# Antibody variants against a Chloroflexota chorismate mutase

The target, chorismate mutase (residues named without a prefix): MLMAVRGVRGATTVRANDGKAIFDATAELLRILTELNGLRADDIGYVWFTVTPDLDAAFPADAARVGLGWTDVPLICGREIPVPGALDMCVRVLIAWNTSKTQKEIRHAFLRGAKALRPAWAVDLPNDGRKGER

The starting Fv (heavy chain H:, light chain L:, each numbered sequentially): VH: QVQLVQSGAEVKKPGASVKVSCKAFGYDFLYQRVHWVRQAPGQGLEWVGWIKPANGKTRYAQKFQGRVTMTRDTSISTAYMELSRLRSDDTAVYYCARYVYDEGYAKNSWGQGTMVTVSS VL: DIQMTQSPSSVSASVGDRVTIACQASQYVSSYLNWYQQRPGKAPQLLIYKASNLQSGVPSRFSGSGSGTDFTLTINSLQPEDFATYYCQQHKGDAWTFGGGTKLEIK

This is the structural model for those sequences.
Amino acid sequence: MLMAVRGVRGATTVRANDGKAIFDATAELLRILTELNGLRADDIGYVWFTVTPDLDAAFPADAARVGLGWTDVPLICGREIPVPGALDMCVRVLIAWNTSKTQKEIRHAFLRGAKALRPAWAVDLPNDGRKGER
Amino acid sequence: QVQLVQSGAEVKKPGASVKVSCKAFGYDFLYQRVHWVRQAPGQGLEWVGWIKPANGKTRYAQKFQGRVTMTRDTSISTAYMELSRLRSDDTAVYYCARYVYDEGYAKNSWGQGTMVTVSS
Amino acid sequence: DIQMTQSPSSVSASVGDRVTIACQASQYVSSYLNWYQQRPGKAPQLLIYKASNLQSGVPSRFSGSGSGTDFTLTINSLQPEDFATYYCQQHKGDAWTFGGGTKLEIK
Repeated sequence: MLMAVRGVRGATTVRANDGKAIFDATAELLRILTELNGLRADDIGYVWFTVTPDLDAAFPADAARVGLGWTDVPLICGREIPVPGALDMCVRVLIAWNTSKTQKEIRHAFLRGAKALRPAWAVDLPNDGRKGER
Repeated sequence: QVQLVQSGAEVKKPGASVKVSCKAFGYDFLYQRVHWVRQAPGQGLEWVGWIKPANGKTRYAQKFQGRVTMTRDTSISTAYMELSRLRSDDTAVYYCARYVYDEGYAKNSWGQGTMVTVSS
Repeated sequence: DIQMTQSPSSVSASVGDRVTIACQASQYVSSYLNWYQQRPGKAPQLLIYKASNLQSGVPSRFSGSGSGTDFTLTINSLQPEDFATYYCQQHKGDAWTFGGGTKLEIK
């Protein structure tokens, strides 16, 4: 069985620049990605987060370490490139995953307001119709 | 699909104020800035400013600084622009618009416009 | 504040003609420049984003080029529906500025 490193992408939006809001939105994203792919922490090489400049109240990596228990997974957070006209309040993630799956079999997840970024990778959630959260 | 629906036409006297609304449908209002652009009869497009719905942060064109206030109500996905101390040269159609650009695509929507007439 | 100078202010042309519209920024805007078409009584519609990218649904006879400060919109083989006003617009600095517009009229 041939193992390879595959990239797993995700993105979501956060309602406010608030530590709990960032943590909860990031944990939601990581749990969806875990469910869609069958991720296990032992198979993850590293996780790379970026946040847009309007998010600085917490490290999204805390959601992985504390929220999902990924205590042995290398995590890094960075500031997203502030391209004019880009989406606001966005957390992006790239996961390096050791798997026998092909790149075609990888399930990416773009949630909430980030669905606008990659419609082909959009994942609808039960609460997407909530007032003020669309 | 995506729609920006604006309030109806207004007629005002010089010195008054006007508040125009822009209700968003079909996209996540919080995460895309709302721009306001006006156009006097027979004239070009003139940017007034923007608001970030998530936190209410604004930026105004220098020409309007001190006379314009942009607000929003996130519970009803609505942005507002209020222009005070109106004068006859504020007569224009006022548009709200959104623009988002990311990796190889852009999305742009405009409201239908709100005619504001300032006459004595 | 970035000023956008657009030329010509108007042009008369016939169906089938090629038209070129120029736009010059007072400061470097990289490629953060859009082109809009506006028909009488209607809101503007995006034609070209990031200087050269055609918006979905825009005919291939429209093209944009340039970067930095000098930009061009070209319309090949004009059609009756192309008679409208065209605006360039920069968005590099979060603030928008528009060119003065180019009115394209049927000859």

Every structure and effect described here comes from computational prediction, not from measurement.

## Round 1: H:Lys52Arg + H:Ala54Tyr

What happens when arginine replaces H:Lys52, which pairs with target Asp54 and touches Asp88, and tyrosine replaces H:Ala54, which rests on Met89?

The variant ranks about level with the start, which remains the incumbent, the best design so far. H:Arg52 pairs with Asp88 instead, and H:Tyr54 covers Asp88 and Met89. Contacts lost at Gly113 and Arg15 may offset the added packing.

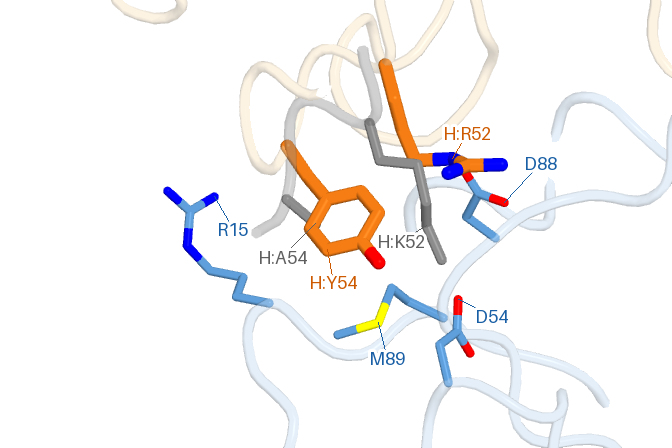
H:Lys52Arg + H:Ala54Tyr near Asp54, Asp88 and Met89, with old side chains gray, new ones orange and target residues blue. Here and below, any dashes link polar atoms that lie close in one sampled model; the text counts only contacts that most of the models share.

## Round 2: H:Ala54Gln + H:Tyr101Gly

H:Ala54 touches Met89, while H:Tyr101 leans on Val83 and hydrogen-bonds to Gly85, backbone to backbone. How do glutamine and glycine fare in their places?

The pair ranks better and becomes the incumbent. H:Gln54 keeps Met89 and reaches the Arg15 backbone with a hydrogen bond. H:Gly101 gives up Val83 but retains the Gly85 bond, which needs no side chain. The glutamine's bond is a plausible benefit, though neither mutation is tested alone.

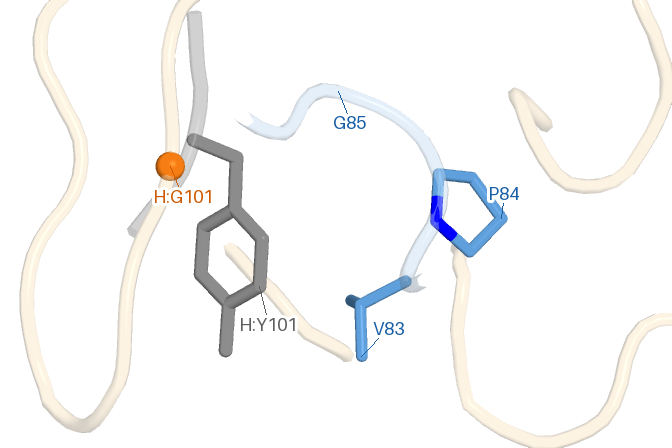
H:Tyr101Gly beside target Val83, Pro84 and Gly85.

## Round 3: H:Lys52Arg

Does arginine alone change anything at H:Lys52, the partner of Asp54 and neighbor of Asp88?

The ranking hardly moves, so lysine stays. Arginine's broad charged tip bridges both aspartates, but H:Arg33 loses its salt bridge to Asp88. Charge pairing seems to be redistributed with little net gain.

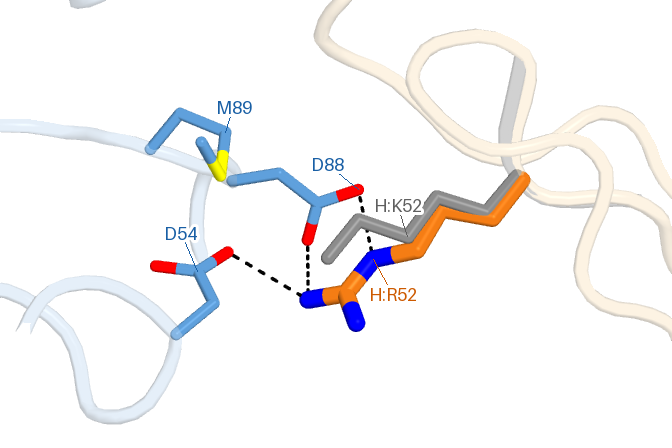
H:Lys52Arg with target Asp54, Asp88 and Met89.

## Round 4: L:His91Asn

L:His91, in CDR-L3, lies against Pro84. What does the smaller asparagine do here?

It ranks about the same and is not kept. L:Asn91 only grazes Pro84, while H:Asp102 gains a salt bridge to Arg118. Either the histidine contact contributes little or the new bridge compensates.

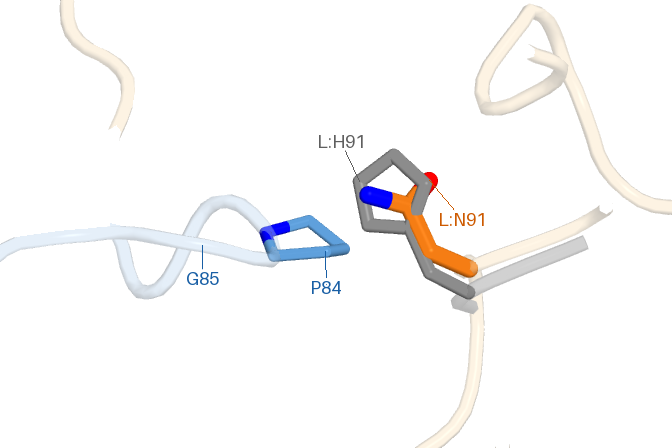
L:His91Asn beside target Pro84 and Gly85.

## Round 5: H:Tyr31Asn + H:Gly101Arg

H:Tyr31, in CDR-H1, nestles among Thr13, Val14, Arg15, Leu87, Met89 and Gly113 and bonds to the Asp88 backbone; H:Gly101 bonds to Gly85. What follows from asparagine and arginine at these sites?

The result is a far poorer predicted binder and is dropped. The backbone bonds survive and H:Arg101 rests on Gly85, but H:Asn31, despite a hydrogen bond to Thr13, packs against only Thr13 and Leu87. Losing the ring's broad coverage is a likely cost, although arginine may share the blame.

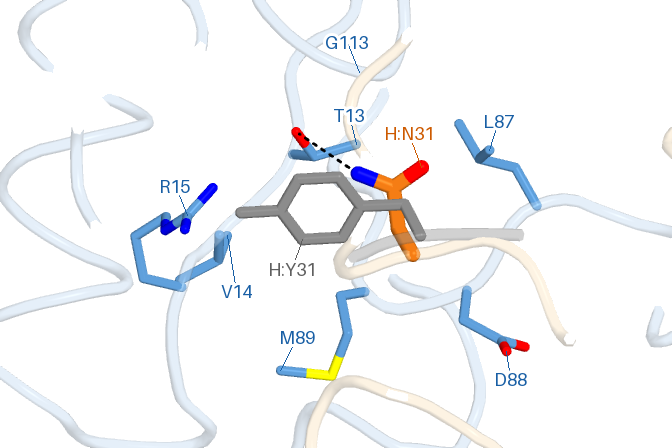
H:Tyr31Asn among target Thr13, Arg15, Leu87 and Met89.

## Round 6: L:Tyr32Trp + L:His91Asn

L:Tyr32 covers Val83 and Pro84, and L:His91 also meets Pro84. What if the first grows and the second shrinks?

There is no real change in rank, and the incumbent holds. Tryptophan touches the same residues as tyrosine, and asparagine again just brushes Pro84. The larger ring apparently finds nothing extra to grip.

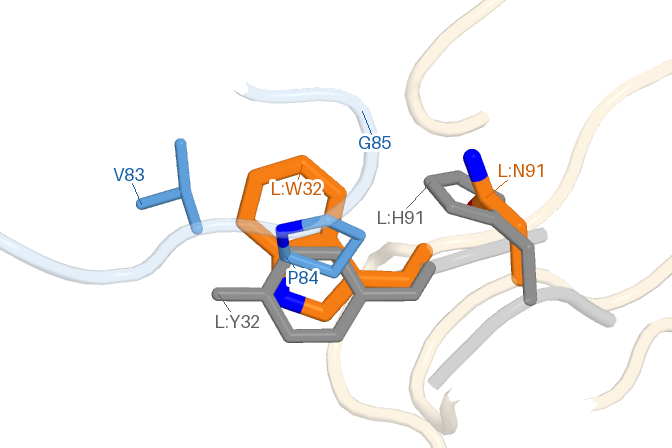
L:Tyr32Trp + L:His91Asn along target Val83, Pro84 and Gly85.

## Round 7: H:Val100Tyr + H:Gly101His

In CDR-H3, H:Val100 sits on Leu87 and H:Gly101 bonds to Gly85. How does the loop respond to a ring at each position?

It ranks far worse, and both mutations are discarded. H:Tyr100 meets Ala116 instead of Leu87, while H:His101 keeps the Gly85 bond and adds one to the Pro84 backbone. Adjacent rings may fit poorly here, sacrificing hydrophobic contact with Leu87, but their separate effects are unknown.

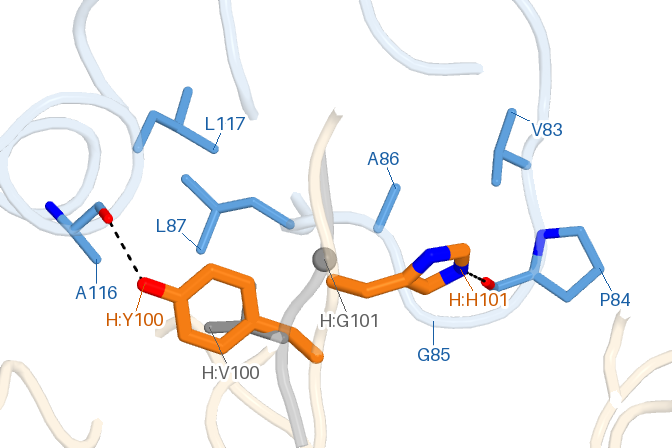
H:Val100Tyr + H:Gly101His near target Pro84, Gly85, Leu87 and Ala116.

## Round 8: H:Asp102Gln

H:Asp102 forms a salt bridge with Arg92 and touches Leu117. How does a neutral amide compare?

Glutamine ranks worse, so aspartate stays. H:Gln102 still touches Leu117 but offers Arg92 only a hydrogen bond. A short acid probably suits this arginine's surroundings better than a longer, flexible amide.

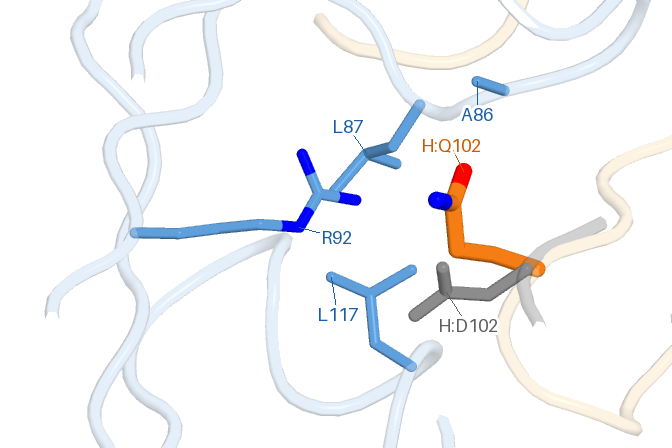
H:Asp102Gln with target Arg92 and Leu117.

## Round 9: H:Leu30Glu + H:Tyr99Phe

H:Leu30 scarcely reaches Arg15, and H:Tyr99 rests on Gly85. What comes of making the first acidic and removing the second's hydroxyl?

The design ranks far worse and is set aside. The prediction cannot place it reliably on the target, so contacts cannot explain the drop or assign it to either mutation.

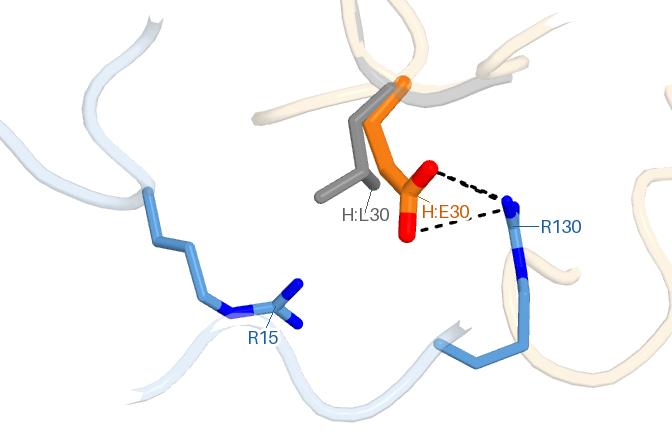
H:Leu30Glu with target Arg15 and Arg130.

## Round 10: H:Glu103Asp + H:Tyr105Arg

H:Glu103 pairs with Arg118, while H:Tyr105 bonds to the Ala116 backbone and lies across Ala116, Leu117 and Pro119. What do a shorter acid and an arginine bring?

They make a poorer predicted binder, leaving the incumbent in place. The antibody shifts on the target, and neither new residue holds a stable contact. Aspartate may be too short to reach Arg118, though the tyrosine's packing disappears too.

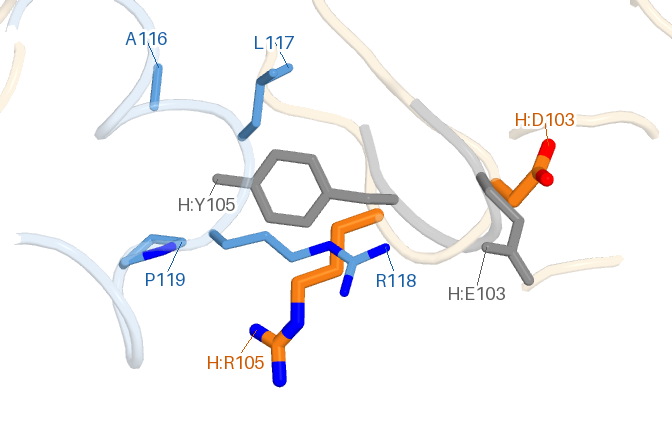
H:Glu103Asp + H:Tyr105Arg beside target Ala116, Leu117, Arg118 and Pro119.

## Round 11: H:Tyr105Lys

What if only H:Tyr105, lying over Ala116, Leu117 and Pro119, becomes basic?

This variant ranks roughly even and is not adopted. Lysine finds no lasting partner and the antibody shifts, with H:Asp102 leaving Leu117 for Ala86 and the Leu87 backbone. The tyrosine thus looks dispensable, which casts suspicion on H:Glu103Asp in the previous round, though lysine is not arginine.

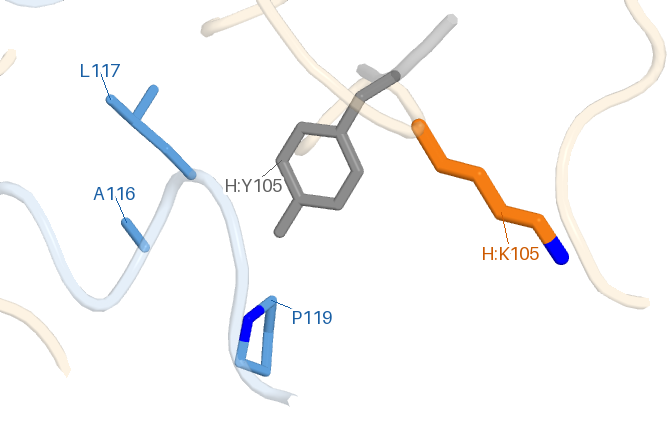
H:Tyr105Lys beside target Ala116, Leu117 and Pro119.

## Round 12: H:Val100Leu

H:Val100 contacts Leu87. What difference does one more carbon make?

Leucine gives a better predicted binder, the new incumbent. It keeps Leu87 and extends to Ala86 and Ala116. Elsewhere, H:Tyr27 and H:Gln32 pick up Glu133, and H:Asp102 pairs with Arg118. This single mutation earns the credit, probably by filling hydrophobic space without abandoning Leu87 as tyrosine does.

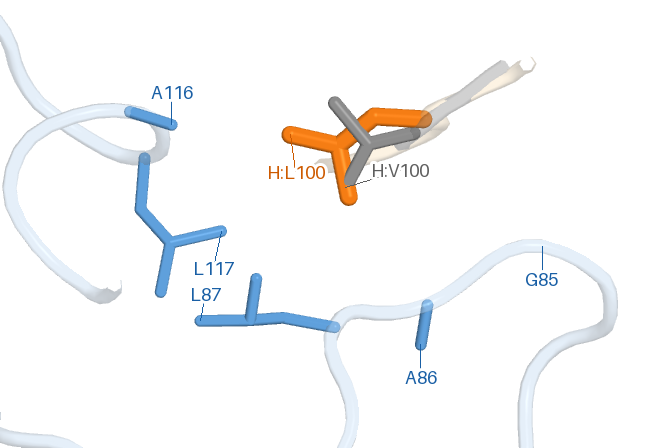
H:Val100Leu among target Ala86, Leu87 and Ala116.

## Round 13: H:Asp102Tyr + L:Tyr32Trp

H:Asp102 now pairs with Arg118 and touches Leu117, while L:Tyr32 covers Val83 and Pro84. How do larger, aromatic replacements perform?

They rank about level with the incumbent, which stays. H:Tyr102 lies against Leu117 and Arg118, and L:Trp32 repeats the old contacts. Ring packing may make up for the lost salt bridge, so charge at H:102 appears not to be essential.

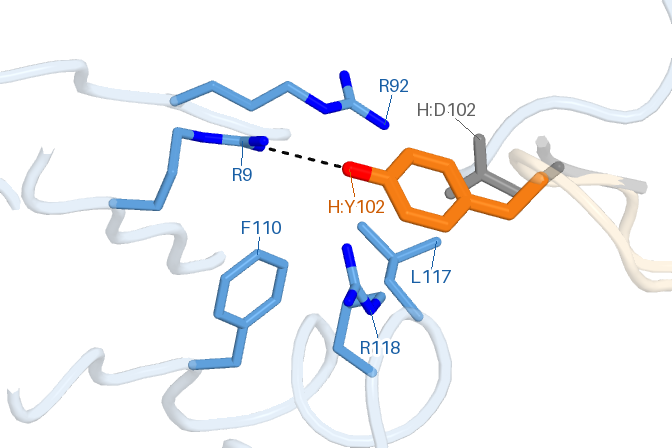
H:Asp102Tyr near target Arg92, Leu117 and Arg118.

## Round 14: H:Gly101Tyr + H:Tyr105Ile

H:Gly101 bonds to Gly85; H:Tyr105 touches Leu117 and bonds to the Ala116 and Leu117 backbones. What happens with tyrosine back at the first site and isoleucine at the second?

The combination ranks better and takes over as incumbent. H:Tyr101 regains Val83 and makes backbone bonds to Gly85 and Ala86, while H:Ile105 keeps Leu117. H:Asp102 gains Ala86 and the Leu87 backbone, and the Glu133 contacts vanish. A closer fit along the target's Val83 to Leu87 loop may explain the gain, which belongs to the pair. It also suggests that glycine is not the helpful half of round 2.

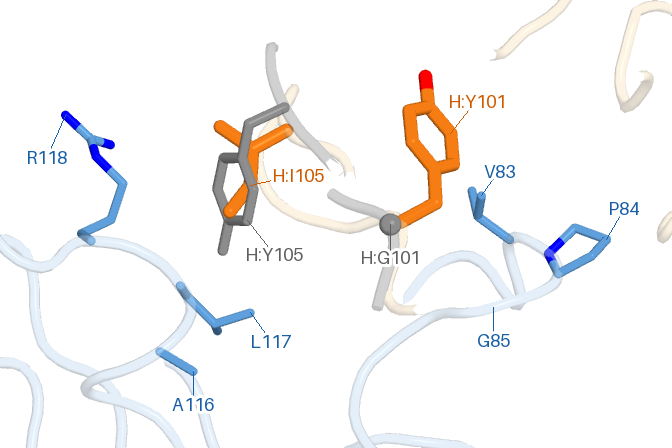
H:Gly101Tyr + H:Tyr105Ile with target Val83, Gly85, Ala116 and Leu117.

## Round 15: H:Tyr99Asp + H:Asp102Leu

H:Tyr99 now only skims Gly85, whereas H:Asp102 pairs with Arg92, bonds to the Leu87 backbone and touches Ala86 and Leu117. What do aspartate and leucine do in their places?

The variant ranks far worse and is rejected. H:Leu102 touches Ala116 and Leu117 but cannot make the polar bonds, and H:Glu103 loses Arg9. Disrupting this network is a likely cause. H:Asp99 remains marginal at the interface, though removing a ring there could unsettle CDR-H3.

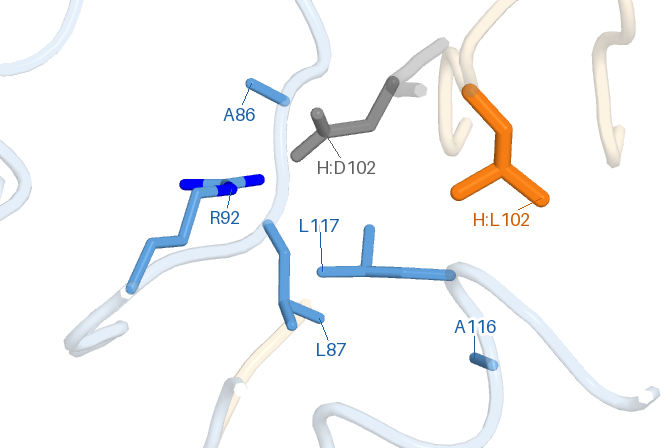
H:Asp102Leu near target Leu87, Arg92, Ala116 and Leu117.

## Round 16: H:Tyr31Trp + H:Tyr101Leu

H:Tyr31 fills the patch around Thr13, Leu87 and Met89, and H:Tyr101 meets Val83, Gly85 and Ala86. How do tryptophan and leucine compare?

Together they yield a poorer predicted binder, so both tyrosines stay. H:Trp31 preserves the old contacts and adds a hydrogen bond to Thr13. H:Leu101 keeps Val83 and Gly85 but loses the Ala86 bond, and H:Arg33 parts from Asp88. Small displacements may be responsible, but the contacts single out neither mutation.

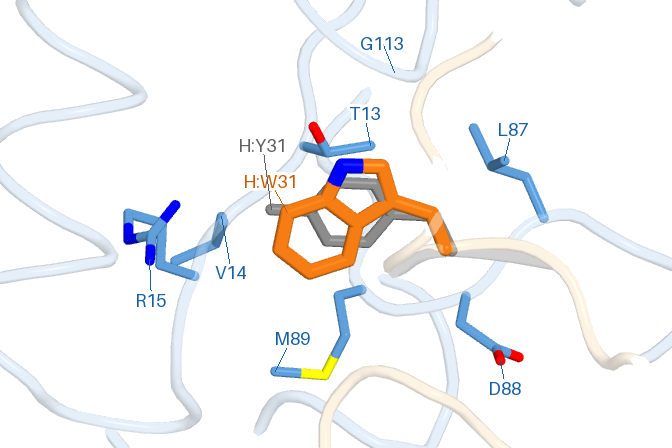
H:Tyr31Trp among target Thr13, Leu87, Asp88 and Met89.

## Round 17: H:Lys52Tyr + H:Glu103Trp

H:Lys52 pairs with Asp54 and touches Asp88 and Met89. H:Glu103 bridges Arg9, Arg92 and Arg118 while resting on Phe110 and Leu117. What if both charges give way to rings?

The design ranks far worse, and the incumbent stands. H:Tyr52 retains the packing without the salt bridge, H:Trp103 hardly reaches Arg9, and H:Tyr31 loses Leu87, Asp88 and Met89. Taking the acid from the arginine cluster is probably costly, though both mutations may contribute.

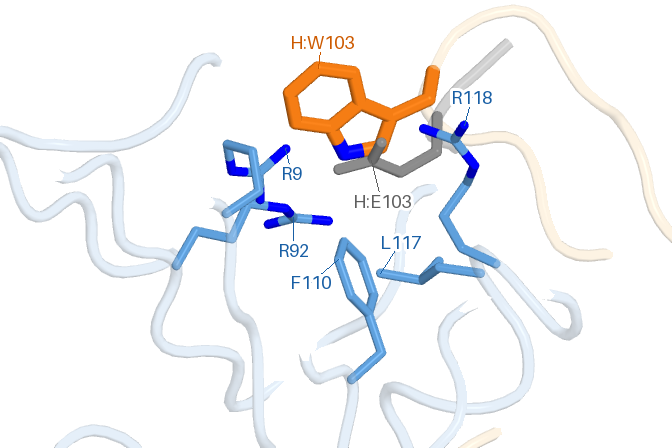
H:Glu103Trp with target Arg9, Arg92, Phe110 and Arg118.

## H:Ala54Gln + H:Val100Leu + H:Tyr105Ile

The best design overall is the incumbent from round 14. With these three net mutations, it ranks far better than the start, and its interface is predicted with confidence.

Its sequence: VH: QVQLVQSGAEVKKPGASVKVSCKAFGYDFLYQRVHWVRQAPGQGLEWVGWIKPQNGKTRYAQKFQGRVTMTRDTSISTAYMELSRLRSDDTAVYYCARYLYDEGIAKNSWGQGTMVTVSS VL: DIQMTQSPSSVSASVGDRVTIACQASQYVSSYLNWYQQRPGKAPQLLIYKASNLQSGVPSRFSGSGSGTDFTLTINSLQPEDFATYYCQQHKGDAWTFGGGTKLEIK

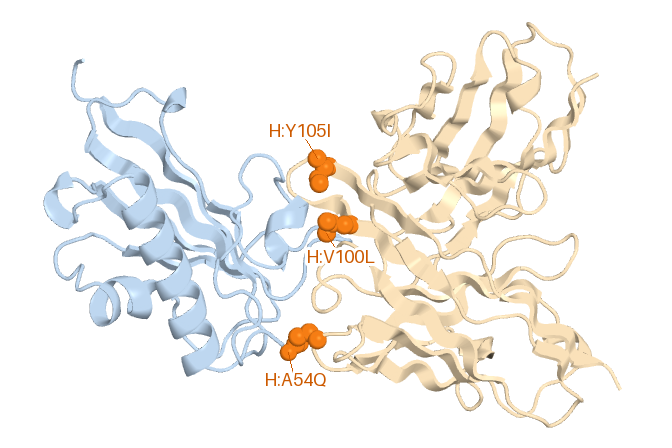
The whole final complex, with the target pale blue, the binder pale orange and side chains that differ from the start as orange spheres.

For this target, the predictions favor a CDR-H3 that combines hydrophobic packing with acids. Leucine suits H:100, against Ala86 and Leu87, and H:Tyr101 follows the Gly85 and Ala86 backbone. H:Asp102 meets Arg92, while the longer H:Glu103 reaches Arg9, Arg92 and Arg118. At H:105, isoleucine is enough to cover Leu117.

Outside that loop, they favor tyrosine at H:31 for broad packing, glutamine at H:54 for the Arg15 backbone, and the basic H:Arg33 and H:Lys52 opposite target Asp88 and Asp54. The light chain, at Val83 and Pro84, tolerates the substitutions tried without gaining from them.

The predictions argue against glutamine at H:102. With less certainty, because the mutations come in pairs, they also discourage replacing H:Tyr31 or H:Tyr99, putting a ring at H:100, putting leucine at H:102, and shortening or removing the acid at H:103.